Interviewer: How does a small helical protein hold a surface where acidic, basic and greasy side chains sit side by side? That is the problem on this face of the VRR-NUC domain-containing protein from Hymenobacteraceae. A binder has to cover the greasy patches without burying a charge that has no partner. The sequence shown may be one domain of the full protein.

Target: MESTTRISEARLQSCCVIWFKNTHRQHADLLYQIKNDGRKHAISASSDKALGLTPGIPDTFMAIPRGPWHGLYVEFKRPGEKLSDAQRKVIPQLQAQGYRVEVVTTEEQFRMLVYEYLAHGTA

Starting binder, 85 residues: MSEKEEKKEAKKLIKKLKKILKERKKNKRKKKLSDEEIELLIEIYNKFMSENNKEELRKALYSQDTFDPDEIFKIALKYLERFLK

Designer: Structures and binding effects alike are computed here; none is a laboratory measurement. The site centers on a target helix carrying Glu108, Arg111, Met112, Tyr115 and Glu116, with a strand bearing Arg100 and Glu102 nearby. The binder lays its helices 2 and 3, and the loops beside them, against it. Each trial starts from the incumbent, the best design so far.

Interviewer: The first trial is R58L + L61P, both on binder helix 3. What happens?

Designer: The variant ranks far lower, so the starting design remains the incumbent. There, Arg58 rests against the target's Glu116, though close to the like-charged Arg100. Leu61 packs on Met112, and its backbone hydrogen-bonds to Gln109. With both changed, no dependable placement emerges. Proline tends to disrupt helices, which may contribute, but the pair can't be separated.

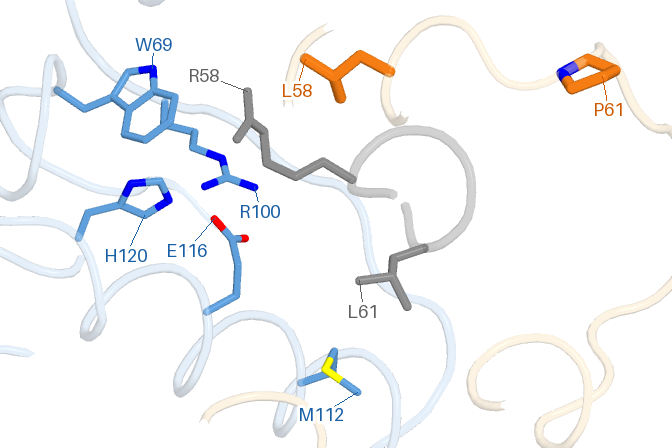
Binder substitutions R58L + L61P laid onto the earlier design's pose, old side chains gray and new ones orange, with target residues including Trp69, Arg100, Met112 and Glu116 in blue. Here and below, any dashes link polar atoms that lie close in one sampled model; the description keeps to bonds found in a majority of the models.

Interviewer: Next is D35Q + I42T + R58V. Two of these are on helix 2. Does the trio help?

Designer: No, it is predicted to bind far more weakly, and the incumbent stays. Asp35 forms a salt bridge with the target's Arg111 and touches Tyr115, while Ile42 packs on Tyr115 and Glu116. Glutamine has no charge to offer Arg111, a plausible part of the loss. The binder's position is again unreliable, so blame can't be divided among the three.

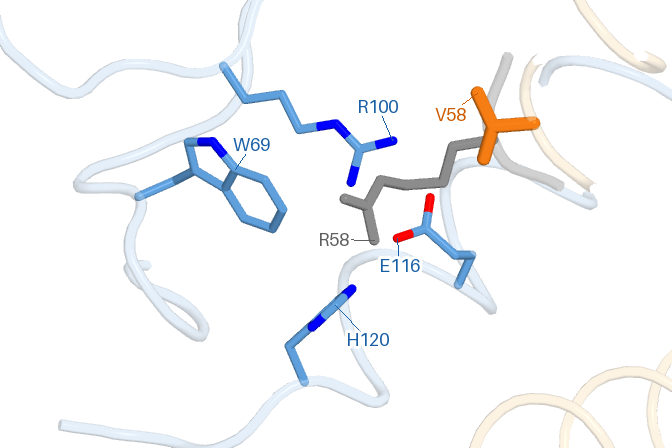
The R58V substitution laid onto the earlier design's pose, near target residues Trp69, Arg100, Glu116 and His120.

Interviewer: Now a single substitution in the loop after helix 3: F67Y. It adds one hydroxyl to a ring.

Designer: It ranks lower, by a plain margin, and is not kept. Phe67 packs on the target's Glu108 and Gln109, and Tyr67 does the same without gaining a hydrogen bond. Elsewhere, binder Leu41 loses its packing on Met112. The added polar group may be going unrewarded here, but the contacts explain the drop only in part.

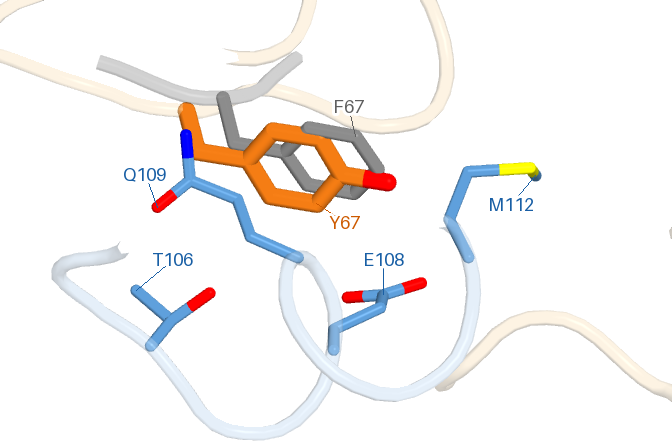
The F67Y substitution beside target residues Glu108, Gln109 and Met112.

Interviewer: On helix 2, I38M swaps a branched side chain for a longer, unbranched one. Better or worse?

Designer: Better: I38M is predicted to strengthen binding and becomes the incumbent. Ile38 packs on the target's Arg111, Met112 and Tyr115; Met38 keeps all three and adds Glu108, probably thanks to its length. Binder Leu33 also comes to rest on Glu108. The gain has costs, since Leu33 loses a backbone hydrogen bond to Arg111 and Asp35 loses its packing on Tyr115.

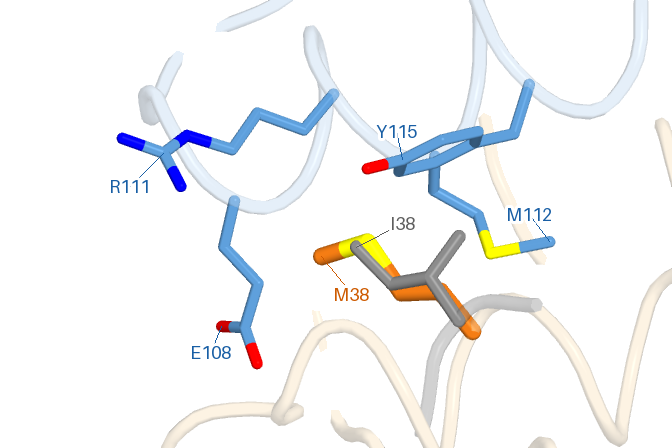
The I38M substitution facing target residues Glu108, Arg111, Met112 and Tyr115.

Interviewer: L33F + R58K follows. One enlarges a loop side chain, the other keeps a positive charge.

Designer: Binding is predicted to weaken greatly, and the substitutions are dropped. In the incumbent, Leu33 packs on the target's Glu108 and hydrogen-bonds to it through its backbone. Arg58 packs on Trp69 and Glu116. The variant has no trustworthy pose, so its contacts can't be compared. Phenylalanine's bulk may crowd the loop, but that is a guess about one half of a pair.

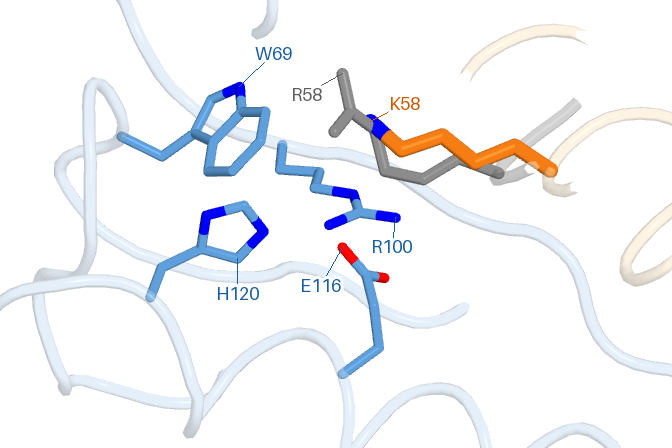
The R58K substitution near target residues Trp69, Arg100, Glu116 and His120.

Interviewer: And M38I + Q64Y + T66P, which puts isoleucine back at 38 and alters the loop after helix 3?

Designer: This one ranks far lower, leaving Met38 in place. Met38 has broad packing on the target's helix, Gln64 only grazes Gln109, and Thr66 has no lasting target contact. The modelled complex doesn't settle. Ile38 already served in the starting design, so it seems unlikely to cause the whole collapse alone, but the trial doesn't show which partner matters.

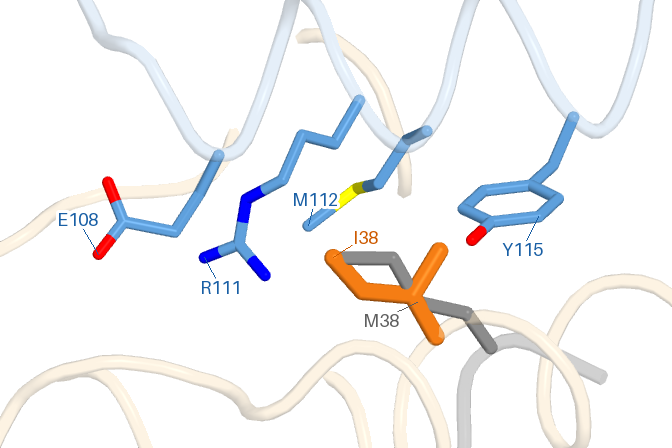
The M38I substitution beside target residues Glu108, Arg111, Met112 and Tyr115.

Interviewer: L61G is tested by itself. How much does that one side chain matter?

Designer: A great deal, it seems: L61G is predicted to bind far more weakly, and the incumbent is unchanged. Leu61 packs on the target's Met112 and makes a backbone hydrogen bond to Gln109. Glycine removes the greasy side chain and makes a helix more flexible, either of which could explain the loss. No confident complex remains to show which.

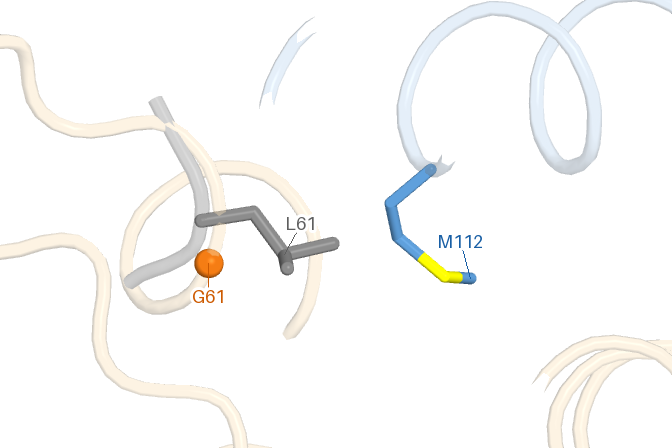
The L61G substitution next to target residue Met112.

Interviewer: What about N46I + R58E, a greasier residue on helix 2 and a reversed charge on helix 3?

Designer: It ranks far lower and is set aside. Asn46 makes only slight contact with the target's Ala119, whereas Arg58 packs on Trp69 and Glu116. Glutamate might suit nearby Arg100, but it would bring a like charge toward Glu116, a possible reason for the failure. With no reliable pose and two substitutions at once, that stays an inference.

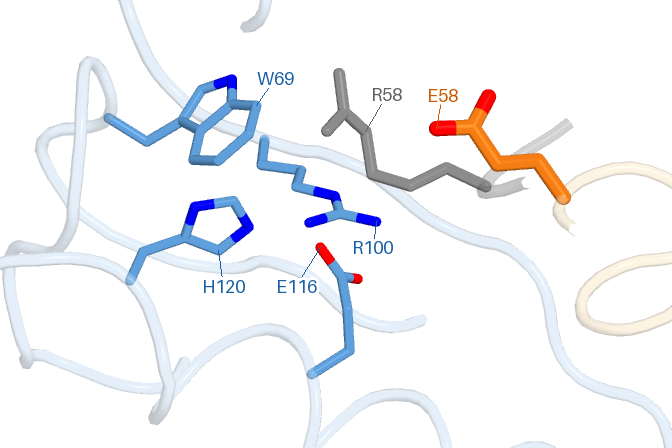
The R58E substitution near target residues Trp69, Arg100, Glu116 and His120.

Interviewer: Y45R + P69L puts a positive charge near an acidic residue. Does the charge pay?

Designer: Not in this pair, which is predicted to weaken binding severely; the incumbent stands. Tyr45 hydrogen-bonds to the target's Glu116 and His120 and packs on both. Pro69, on helix 4, lightly touches Glu108. Arginine could attract Glu116 but lacks tyrosine's aromatic ring, which may matter. The variant's placement is too uncertain to assign the loss.

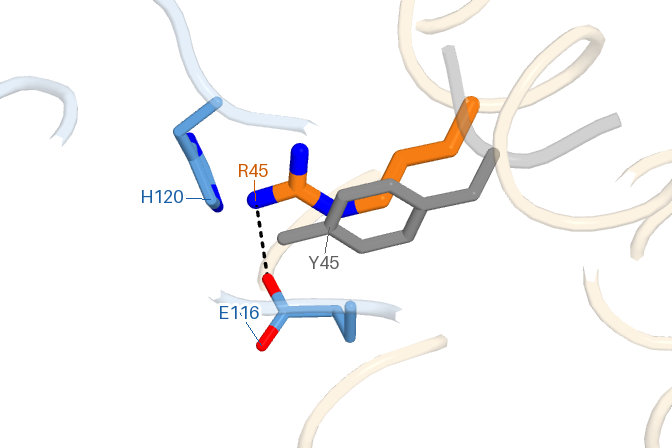
The Y45R substitution facing target residues Glu116 and His120.

Interviewer: Then L41M + R58A + D65Q, spread over helix 2, helix 3 and a loop.

Designer: The trio ranks far lower and isn't carried forward. Leu41 packs on the target's Met112, Arg58 covers Trp69 and Glu116, and Asp65 makes faint contact with Pro79, Gly80 and Thr105. Alanine is much smaller than arginine, so lost coverage may contribute. Once more no believable pose results, and the three effects remain tangled.

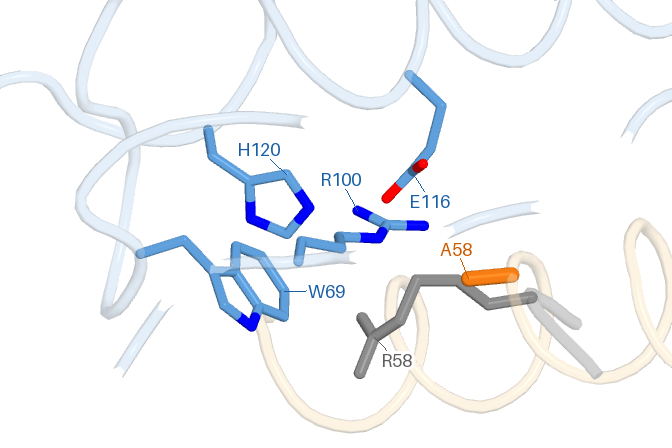
The R58A substitution near target residues Trp69, Arg100, Glu116 and His120.

Interviewer: Y62M stands alone on helix 3. Can a greasy side chain replace this tyrosine?

Designer: Apparently not: it is predicted to bind far more weakly. Tyr62 packs on the target's Glu102 and Leu113, and its side chain hydrogen-bonds to Glu116 and to the backbone of Leu113. Met62 keeps the packing but loses both hydrogen bonds, the likeliest cause. Arg58 gains a salt bridge with Glu116, which doesn't rescue the variant. Tyr62 stays.

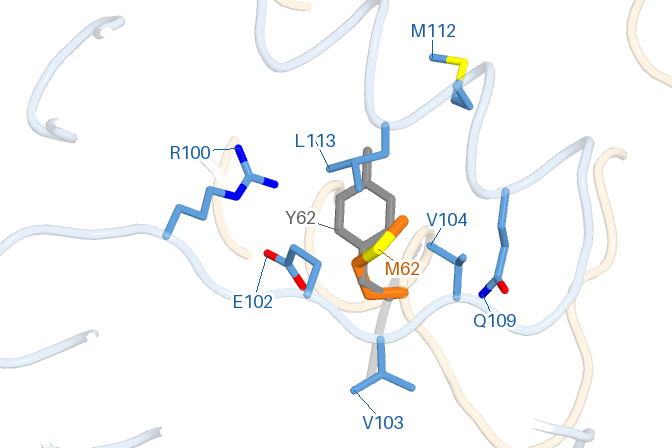
The Y62M substitution among target residues including Glu102, Gln109, Met112 and Leu113.

Interviewer: L61M + F67Y brings back the tyrosine that was tried earlier, now with methionine at 61.

Designer: The pair ranks higher and becomes the incumbent. Met61 preserves Leu61's packing on the target's Met112 and the backbone hydrogen bond to Gln109. Tyr67 still packs on Glu108 and Gln109, and this time hydrogen-bonds to Glu108, a likely contributor. Gln64 gains a hydrogen bond to the backbone of Val103, and Asp35 packs on Tyr115 again, while Ile42 loses Met112. The credit belongs to the pair.

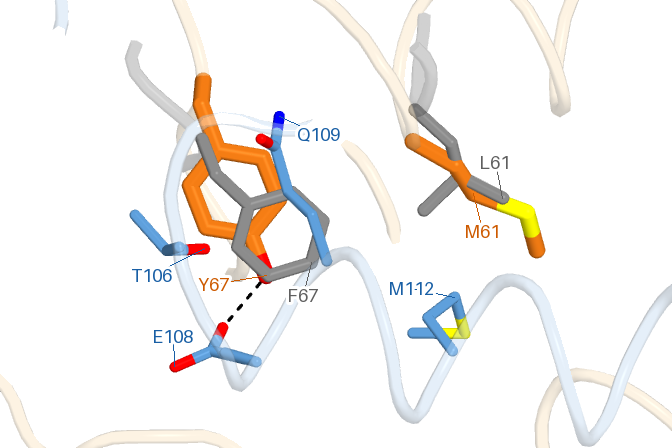
The L61M + F67Y substitutions beside target residues Thr106, Glu108, Gln109 and Met112.

Interviewer: K32S + M38I + P69A shortens a loop lysine, returns 38 to isoleucine and replaces a proline on helix 4.

Designer: It is predicted to bind more tightly, and all three substitutions are carried forward. Lys32 barely reaches the target's Glu108, whereas Ser32 hydrogen-bonds to Glu108 and Arg111; that small polar group may help. Ile38 gives up Glu108 but keeps Arg111, Met112 and Tyr115. Ala69 touches Glu108 as faintly as Pro69 did. Leu33 regains its backbone bond to Arg111 and Asp35 gains one to Trp19, while Ser63 loses a backbone bond to Gln109. No single substitution can claim the improvement.

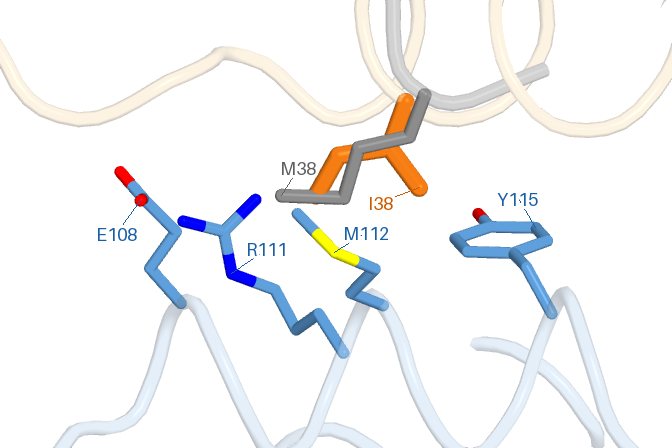
The M38I substitution facing target residues Glu108, Arg111, Met112 and Tyr115.

Interviewer: A76R lies on helix 4, away from the target. Is it neutral?

Designer: Far from it: A76R ranks far lower and is rejected. Neither Ala76 nor Arg76 has a steady target contact. Asn46 does lose its packing on the target's Ala119, and Tyr67 its packing on Met112, but those losses hardly account for so large a drop. The contacts leave the cause open.

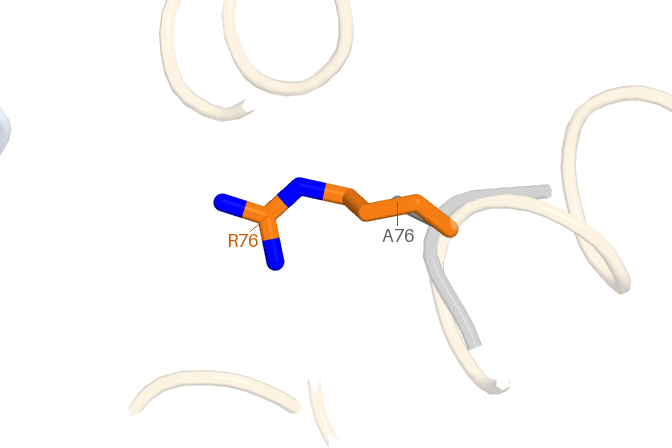
The A76R substitution on the binder, with no target residue close enough to be drawn.

Interviewer: I42V + N46M + Q64Y mixes a slight trim with two larger side chains.

Designer: Binding is predicted to weaken greatly, so the incumbent holds. Val42 still packs on the target's Tyr115 and Glu116, and Met46 adds His120 to Ala119. Tyr64, however, trades Gln64's packing on Val103 for faint touches elsewhere. Tyr45 loses its hydrogen bonds to Glu116 and His120, and Leu41 its packing on Met112; Tyr62 gains Met112. The lost polar contacts probably hurt, though no one substitution can be blamed.

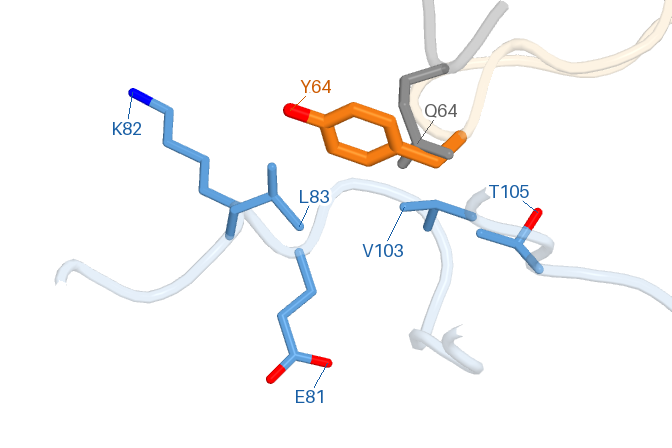
The Q64Y substitution near target residues including Glu81, Leu83, Val103 and Thr105.

Interviewer: With S32D + N46F, a negative charge joins the loop and an aromatic ring joins helix 2.

Designer: The result is about level with the incumbent, which is kept. Asp32 loses Ser32's hydrogen bonds to the target's Glu108 and Arg111 and sits near Glu108 with a like charge. Phe46 spreads over Glu116, Ala119 and His120, but Tyr45 loses both hydrogen bonds and its packing on His120. Ser63 regains its backbone bond to Gln109. Wider packing may be offsetting the polar losses.

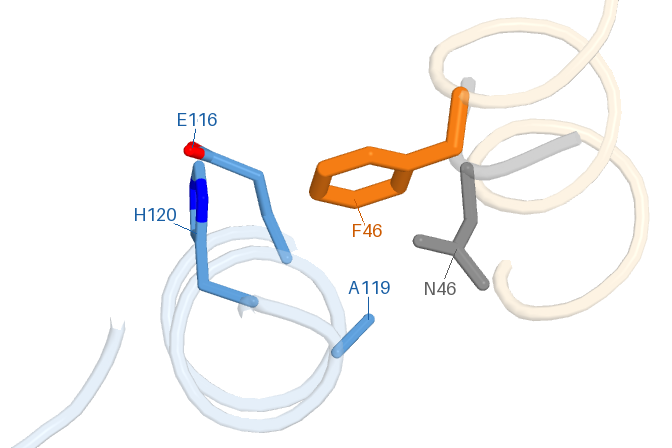
The N46F substitution beside target residues Glu116, Ala119 and His120.

Interviewer: Q64Y now comes without companions. What does it do alone?

Designer: It ranks lower, plainly but not drastically, and Gln64 is retained. Both side chains pack on the target's Val103. The recorded change is elsewhere, where Asn46 loses Ala119. Tyrosine's larger size may disturb the fit, but the contacts give little direct evidence.

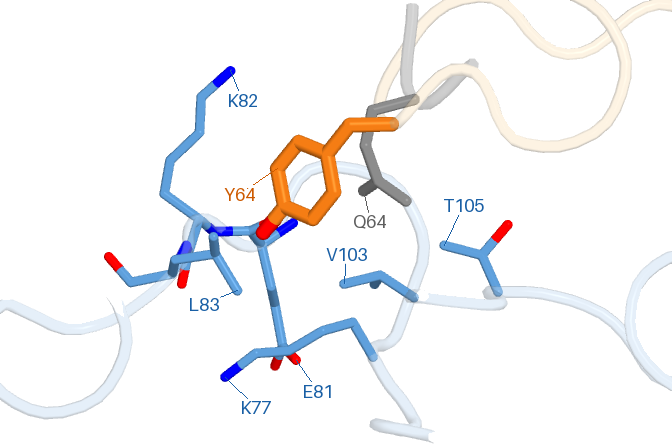
The Q64Y substitution near target residues including Lys77, Glu81, Val103 and Thr105.

Interviewer: Y45Q also stands alone, keeping a polar side chain but removing the ring.

Designer: It is predicted to bind far more weakly, and Tyr45 stays. Gln45 only grazes the target's Glu116, losing both hydrogen bonds and the packing on His120. Asn46 also loses Ala119, and Tyr62 loses Glu102. New contacts appear, including an Arg58 salt bridge with Glu116, yet they don't compensate. Polarity without the aromatic ring seems insufficient.

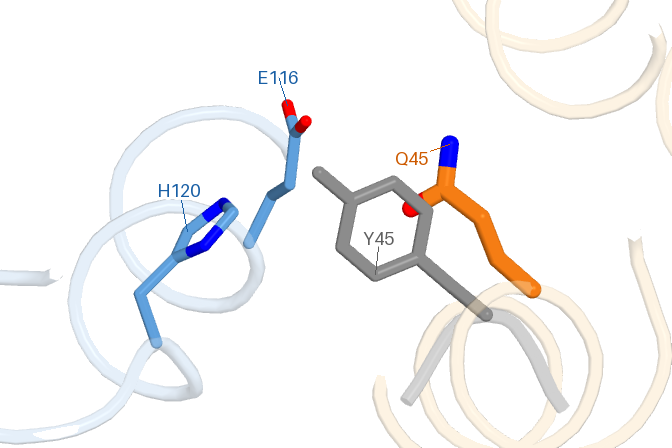
The Y45Q substitution facing target residues Glu116 and His120.

Interviewer: And Y62K, a positive charge in place of the helix 3 tyrosine?

Designer: Y62K ranks far lower, and the incumbent is unchanged. Lys62 has no steady target contact, whereas Tyr62 engages Glu102, Leu113 and Glu116. The whole predicted pose differs, so this isn't a simple local exchange. Lysine's charge evidently doesn't replace what the tyrosine provides, perhaps because the aromatic surface is gone.

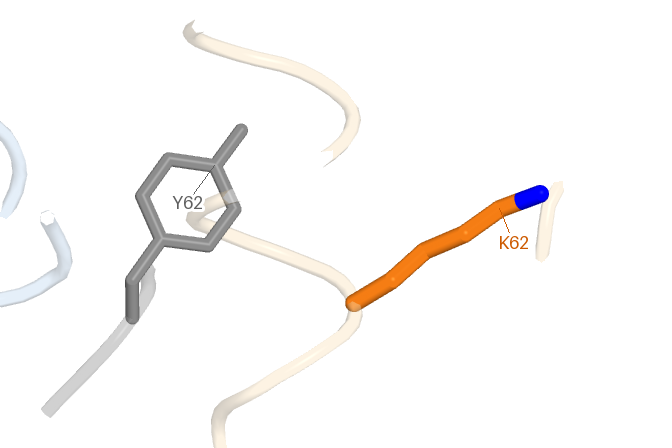
The Y62K substitution with the old binder laid onto the new pose, where no target residue is close enough to be drawn.

Interviewer: Which design finishes as the overall best?

Designer: The one from the K32S + M38I + P69A trial. It differs from the start by K32S + L61M + F67Y + P69A, with Ile38 back in place, and it ranks far higher than the starting design.

Final binder: MSEKEEKKEAKKLIKKLKKILKERKKNKRKKSLSDEEIELLIEIYNKFMSENNKEELRKAMYSQDTYDADEIFKIALKYLERFLK

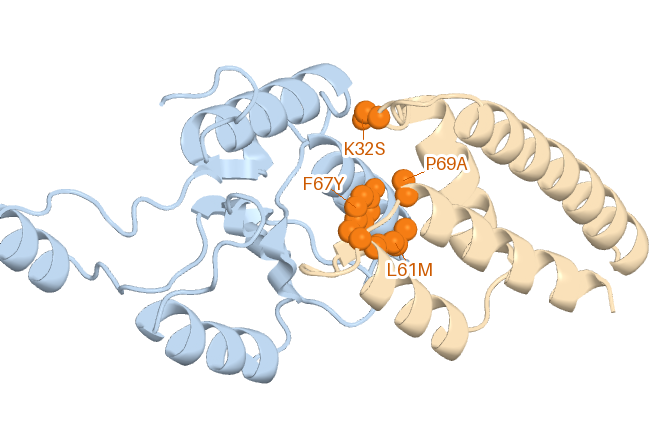
The whole final complex, with the target in pale blue, the binder in pale orange and the changed side chains as orange spheres.

Interviewer: So what does this target want from a binder?

Designer: The predictions most clearly favor tyrosine at binder positions 45 and 62. Each combines a ring with hydrogen bonds, Tyr45 to the target's Glu116 and His120, Tyr62 to Glu116 and the Leu113 backbone. Single substitutions that give up either feature rank far lower.

Facing Met112, position 61 favors a greasy side chain: leucine works, methionine belongs to an improving pair, and glycine alone fails badly. Position 38 accepts isoleucine or methionine, depending on its surroundings. Keeping Asp35 opposite Arg111 and Ile42 against Tyr115 looks sensible, though both were tested only in groups.

Near Glu108, the predictions favor small or neutral polar groups. Ser32 and Tyr67 both hydrogen-bond there in the best design, but each arrived with companions, and F67Y alone ranked lower in an earlier setting. Arg58 deserves caution too: leucine, valine, lysine, glutamate and alanine all appear in variants that rank far lower, but never alone.

What to avoid is tyrosine at 64, which ranks lower even by itself, and arginine at 76, which is costly for reasons the contacts don't reveal. A residue that never touches the target can still matter.